Biochemist: Which surface of the target does the binder cover?

Structural biologist: The target's N-terminal stretch and a nearby loop between two strands. It is a YheU family protein from Oceanospirillales, possibly just one domain. All structures and binding effects here are computed, not measured.

Biochemist: The target's sequence is MIIPPNMLEEATLKNLVEEFVTRNGTDNGDDSSLQQRVNAVMNQLALKQVVIVYDDVTETANIVPADTVAMA

The binder, a nanobody numbered sequentially along its chain, starts as QVQLQESGGGLVQAGGSLRLSCAASGRTFSTYMMGWFRQAPGKEREFVATVSRRGDFLVYADFVKGRFTLSRDNAKNMVYLQMNSLKPEDTAVYYCGAYQRRGGLYDPNDPDYWGQGTQVTVSS

A model of the two together, with the target as the first chain:
Amino acid sequence: MIIPPNMLEEATLKNLVEEFVTRNGTDNGDDSSLQQRVNAVMNQLALKQVVIVYDDVTETANIVPADTVAMA
Amino acid sequence: QVQLQESGGGLVQAGGSLRLSCAASGRTFSTYMMGWFRQAPGKEREFVATVSRRGDFLVYADFVKGRFTLSRDNAKNMVYLQMNSLKPEDTAVYYCGAYQRRGGLYDPNDPDYWGQGTQVTVSS
């Protein structure tokens, strides 16, 4: 299920984005703060460059590139 | 397969509250994601909210966010929609829906099973 960001409660959306940023935050060459990275992902969601996907089988939500879930 | 029956509709004044219930019967209620939809006269049915099988992931249409709360009780085979701060534009027939487990992408507006609906009328 593709979920528009505006359909999640603010705290849920923030937690999901923070988890995504933390999981992908192994880059040692970047001095960006957590908040700066969260804001960048929020902007990517607003521009529809990434999307939120809920998988009913695994019962997890993820943020993935929009072109990986392009319409069949 | 699952059979759904809504209840709790009625007439309420603007600013008021109402709790809708959806009773589910069938073998495997806990294997369905559940949702609420509504249809005003002359309009297409629209998504209101959905809840994951365990009740721990909730999605709300933007026009109801902060006002409606969706929950489920798998032990009682019930889904509830608590509607607060009701507005006249919330007037519609409200339907409970169940999604058959699929995996992958699917249209959240297309549940596999529907209830008969319950009328909610919000007066000013």

What does F57I+L105Y do, in the binder's CDR2 and CDR3?

Structural biologist: The starting nanobody has no reliable placement, so neither residue has known partners. The pair is expected to hurt. The placement stays uncertain, leaving no contacts to explain why.

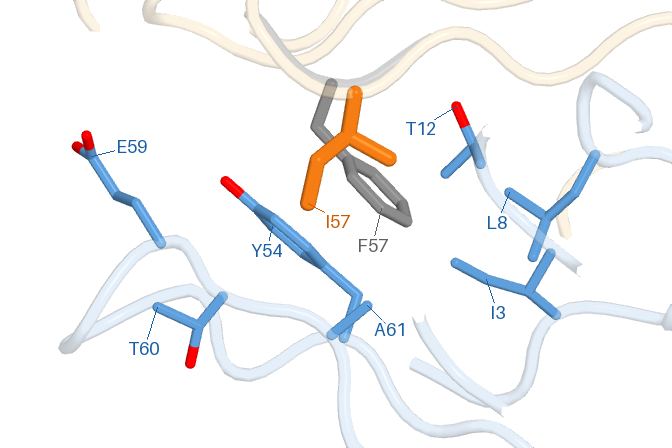
F57I near target I3, L8, Y54 and A61, with the old side chain gray, the new one orange and target residues blue. In every panel, a dashed line is a polar contact in that particular model; a bond that most other predictions lack is treated as absent in the text.

Biochemist: And M33R, in CDR1?

Structural biologist: M33 likewise has no dependable contacts. Computed binding goes up, and this becomes the baseline. R33 lies against target Y54 and forms a salt bridge with target D56, a charge pairing that probably anchors the nanobody.

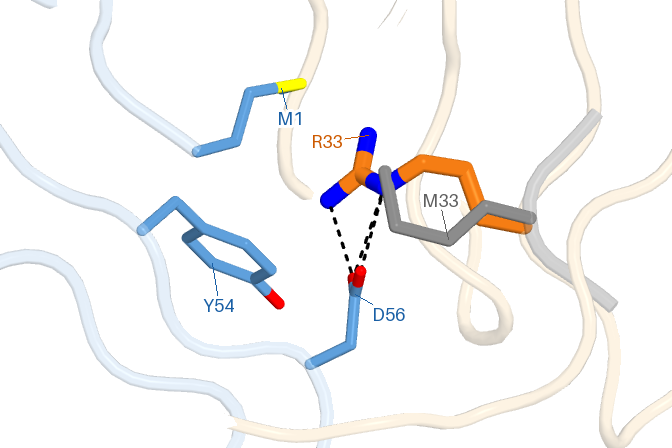
M33R with target M1, Y54 and D56.

Biochemist: What about P108Y, in CDR3?

Structural biologist: P108 rests against target M1. The modelled interface improves, so the substitution stays. Y108 reaches target M1 and M7, and the binder's framework F47 also meets M7. The larger ring likely covers these hydrophobic methionines better.

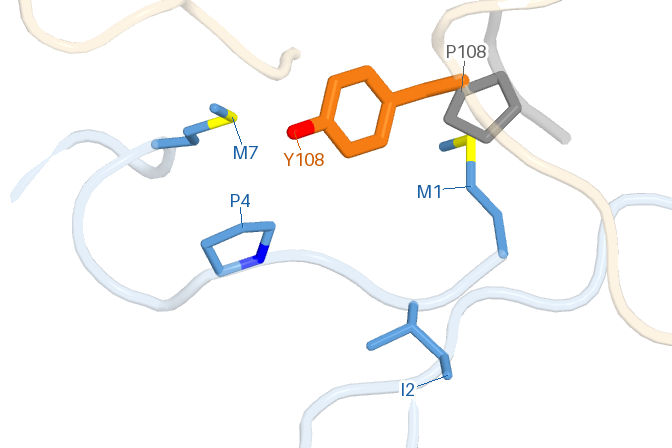
P108Y with target M1, I2, P4 and M7.

Biochemist: S30I, in CDR1?

Structural biologist: S30 makes no lasting contact with the target. Predicted binding is about the same, and the baseline stands. Isoleucine finds no partner either.

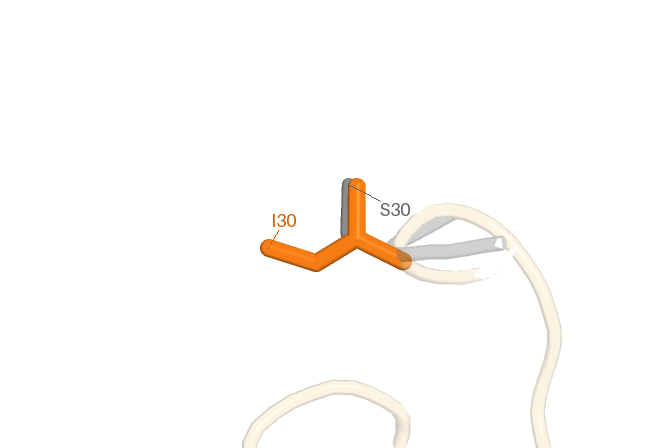
S30I, with no target residue close enough to draw.

Biochemist: What happens with R33V?

Structural biologist: R33 now touches target M1 and Y54 and pairs with D56. Valine is expected to reduce affinity, so arginine stays. V33 only grazes D56. Binder R53 gains a hydrogen bond to the D56 backbone, which apparently cannot replace the salt bridge.

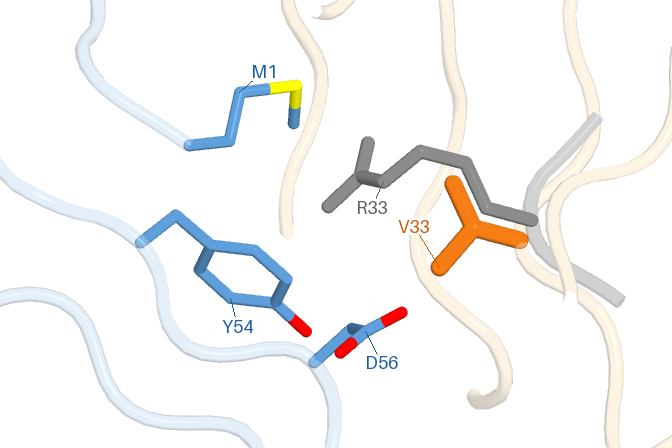
R33V with target M1, Y54 and D56.

Biochemist: And Y106Q, in CDR3?

Structural biologist: Y106 sits against target M1 and D56, hydrogen bonding to the latter. The design is predicted to bind more tightly and becomes the baseline. Yet Q106 only brushes target M1, I2 and D56, and binder F57 loses target I3. The contacts don't explain the gain.

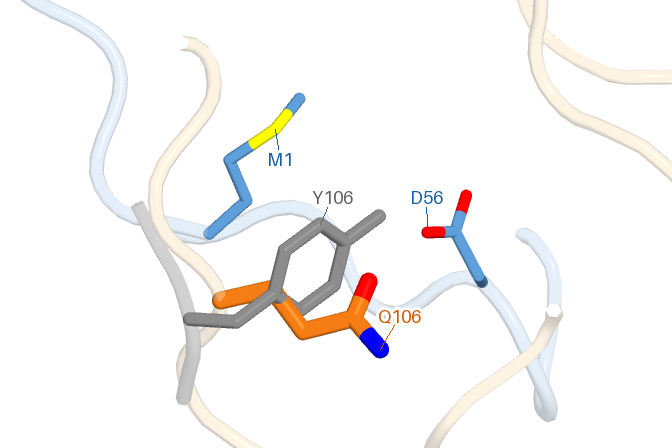
Y106Q with target M1 and D56.

Biochemist: How does T50D fare, in CDR2?

Structural biologist: T50 scarcely reaches target M1. The modelled interface deteriorates, so threonine stays. D50 is just as marginal, and while binder F57 regains target I3, R33 loses target Y54. An acid here may distract R33 or sit poorly beside the methionine.

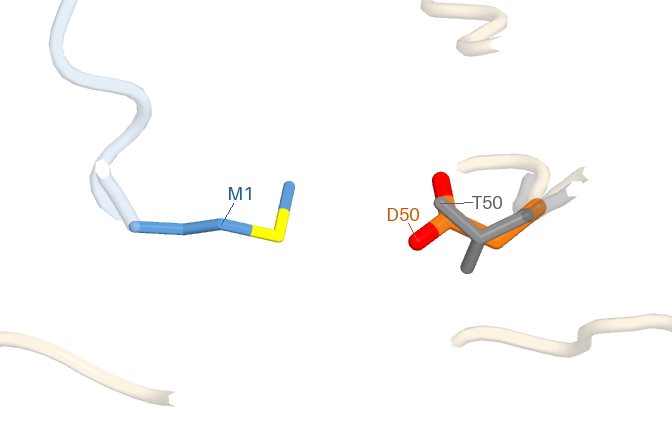
T50D with target M1.

Biochemist: What about R33S?

Structural biologist: That replaces the arginine touching target M1, Y54 and D56. Computed binding goes down sharply, and it is dropped. S33 holds no steady contact, and binder S52 loses target Y54, though R53 bonds to the D56 backbone. Serine presumably lacks both the reach and the charge.

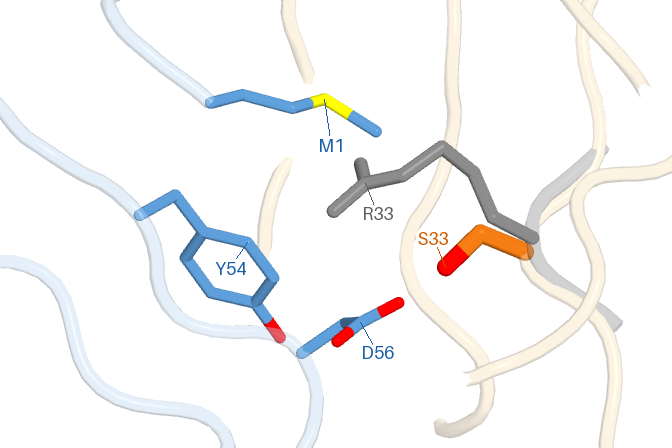
R33S with target M1, Y54 and D56.

Biochemist: And R33Q+Q106E?

Structural biologist: R33 has those same partners, while Q106 skims target M1, I2 and D56. The pair is expected to hurt badly and is discarded. Q33 touches and hydrogen bonds to D56, but E106 puts a negative charge near that acid. Binder R101 and L105 lose target V57 and I2, respectively, despite gains at R53 and F57. The lost salt bridge and the repulsion could both contribute.

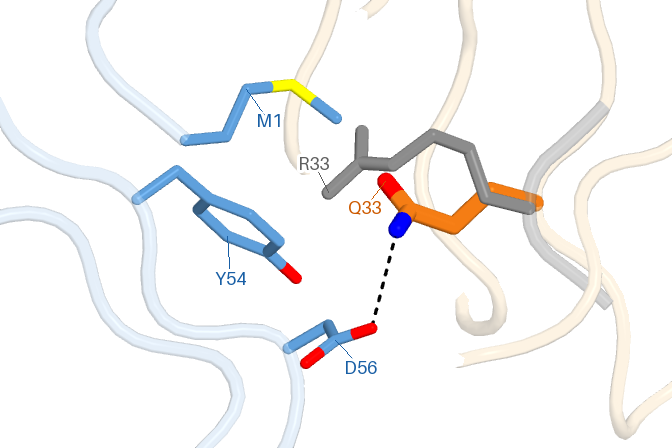
R33Q with target M1, Y54 and D56.

Biochemist: L58I, in CDR2?

Structural biologist: L58 is at the fringe of target M7 and L8. Computed binding hardly moves, so leucine stays. Isoleucine, similarly hydrophobic, makes the same faint contacts.

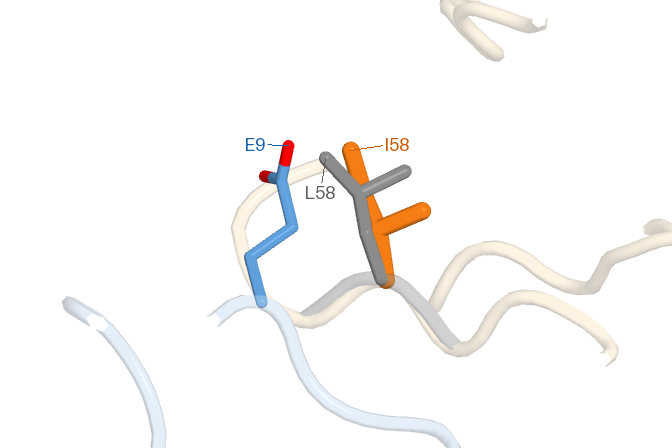
L58I with target E9.

Biochemist: What does R33V do with Q106 in place?

Structural biologist: R33 still meets target M1, Y54 and D56. This design is predicted to bind far more weakly and is set aside. V33 hardly reaches M1 or D56. Binder Y99 gains M1 as Y108 loses it, and R53 again bonds to the D56 backbone. With Y106's hydrogen bond to D56 gone, the salt bridge may matter more.

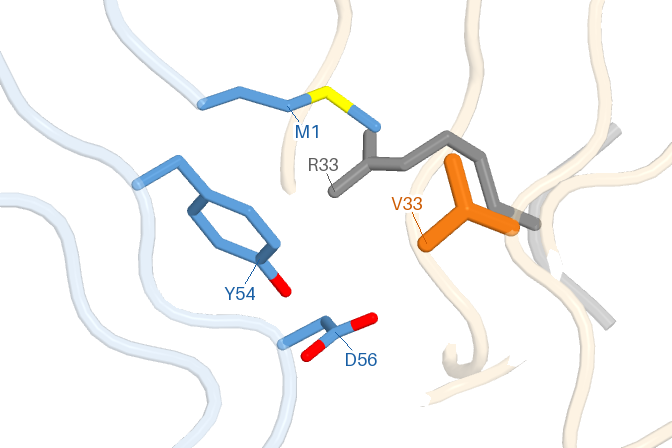
R33V with target M1, Y54 and D56.

Biochemist: And R101V+G103P, both in CDR3?

Structural biologist: R101 hydrogen bonds to the backbone of target V57, which G103 only grazes. Together they are expected to enhance affinity, and both join the baseline. V101 nestles against target D56 and V57, while P103 remains peripheral. Binder R53 bonds to the backbone of both, and R33 shifts its packing from target Y54 to D56. Valine may make room for R53 and proline may stiffen CDR3, but neither can be credited alone.

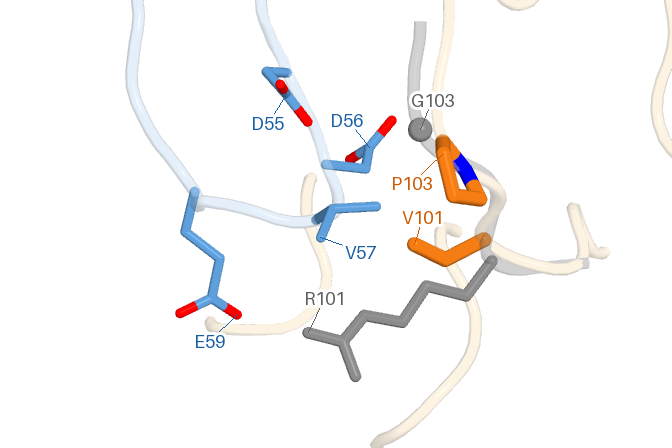
R101V+G103P with target D55, D56, V57 and E59.

Biochemist: What about F57I+P103G?

Structural biologist: Binder F57 lies against target L8, Y54 and A61, and P103 brushes target V57. The modelled interface deteriorates greatly, so both residues stay. I57 touches target L16 and Y54 instead, and G103 still only brushes V57. Binder F47 and L105 lose target M7 and M1, respectively, though binder D62 gains a hydrogen bond to target N6. The missing ring, a looser loop or both could be responsible.

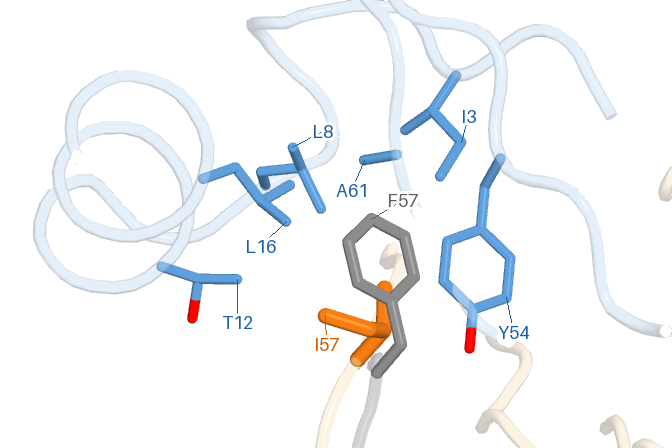
F57I with target I3, L8, T12, L16, Y54 and A61.

Biochemist: And R33M?

Structural biologist: R33 now packs against target M1 and D56, keeping its salt bridge. Computed binding goes down, so arginine remains. M33 touches M1, Y54 and D56, and binder R53 takes over the salt bridge but loses the target's V57 backbone. Binder Q106 gains M1, while S52 loses Y54. Length without charge seems insufficient here.

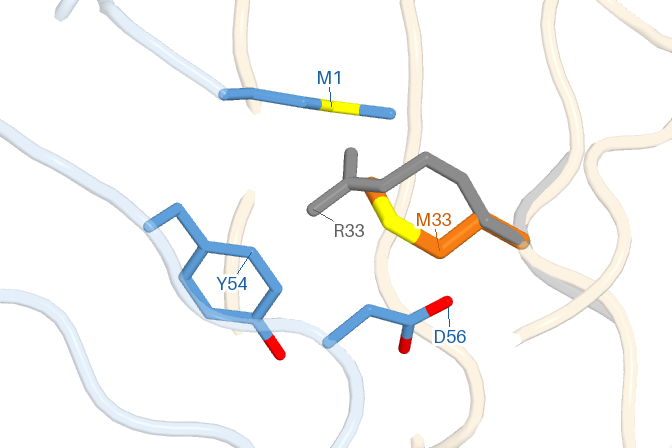
R33M with target M1, Y54 and D56.

Biochemist: How about R53Y, in CDR2?

Structural biologist: R53 hydrogen bonds to the backbone of target D56 and V57 and lies along target E59 in a salt bridge. Tyrosine is expected to reduce affinity and is not kept. It touches and hydrogen bonds to E59, but the backbone bonds and charge pairing disappear, which likely explains the loss.

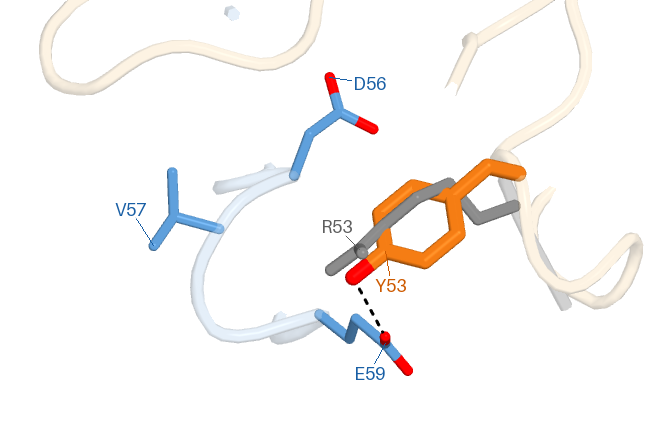
R53Y with target D56, V57 and E59.

Biochemist: V101Y?

Structural biologist: V101 sits against target D56 and V57. The design is predicted to bind more weakly, so valine stays. Y101 touches only V57, binder R53 loses both backbone bonds, and R33's packing swings back from D56 to target Y54. The bulky ring probably crowds R53 out.

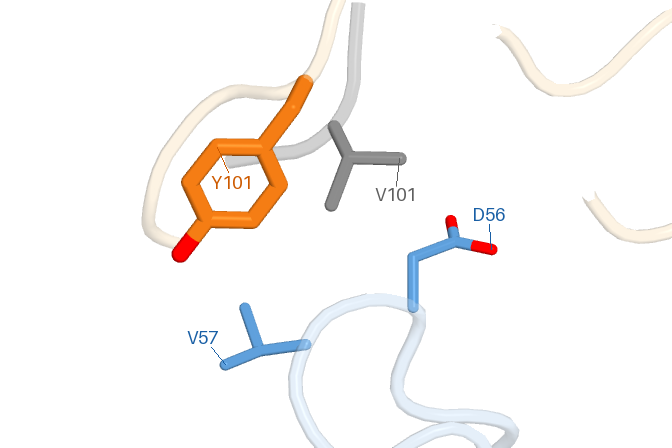
V101Y with target D56 and V57.

Biochemist: And Y108M?

Structural biologist: Y108 covers target M1, P4 and M7. The modelled interface is about as good, and the baseline is unchanged. M108 covers M1, I3 and M7, and binder F57 also reaches I3. Hydrophobic bulk seems to matter here more than the ring.

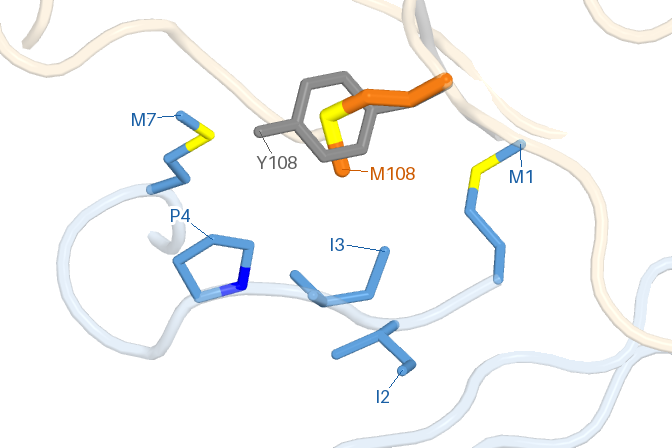
Y108M with target M1, I2, I3, P4 and M7.

Biochemist: What about R54K, in CDR2?

Structural biologist: Binder R54 lies along target E59 and forms a salt bridge with it. Predicted binding is essentially unchanged, so arginine stays. Lysine keeps both interactions, suggesting either positive side chain serves.

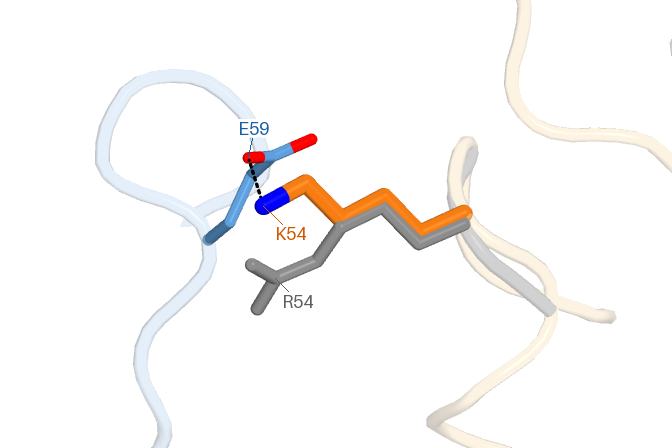
R54K with target E59.

Biochemist: Which design is best overall?

Structural biologist: The one carrying M33R+R101V+G103P+Y106Q+P108Y. It has a confidently modelled interface and is predicted to bind far more tightly than the start. Its sequence is QVQLQESGGGLVQAGGSLRLSCAASGRTFSTYRMGWFRQAPGKEREFVATVSRRGDFLVYADFVKGRFTLSRDNAKNMVYLQMNSLKPEDTAVYYCGAYQVRPGLQDYNDPDYWGQGTQVTVSS

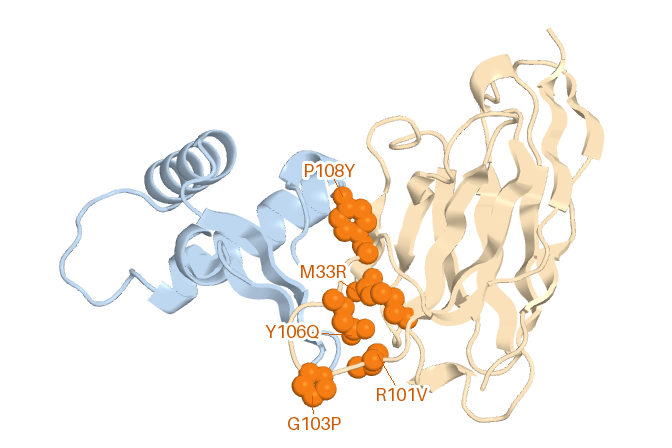
The final complex, with the target pale blue, the binder pale orange and the side chains that differ from the start as orange spheres.

Biochemist: So what does this target want from a binder?

Structural biologist: The predictions favor positive charge facing its acidic loop: arginine at binder position 33 for target D56, arginine at 53 for the loop backbone and E59, and arginine or lysine at 54 for E59. Beside them, they favor a compact valine at 101, in combination with proline at 103, and glutamine over tyrosine at 106.

Along the target's N-terminal stretch, they favor hydrophobic cover, with tyrosine or methionine at binder position 108 over target M1 and M7. Binder F47, V59, Y99 and L105 add packing there, F57 spans target L8, Y54 and A61, and framework Y60 and K65 hydrogen bond to the target's backbone, though none of these is varied alone.

They disfavor neutral replacements at 33, tyrosine at 53 or 101, aspartate at 50 and possibly an acid at 106, close to target D56.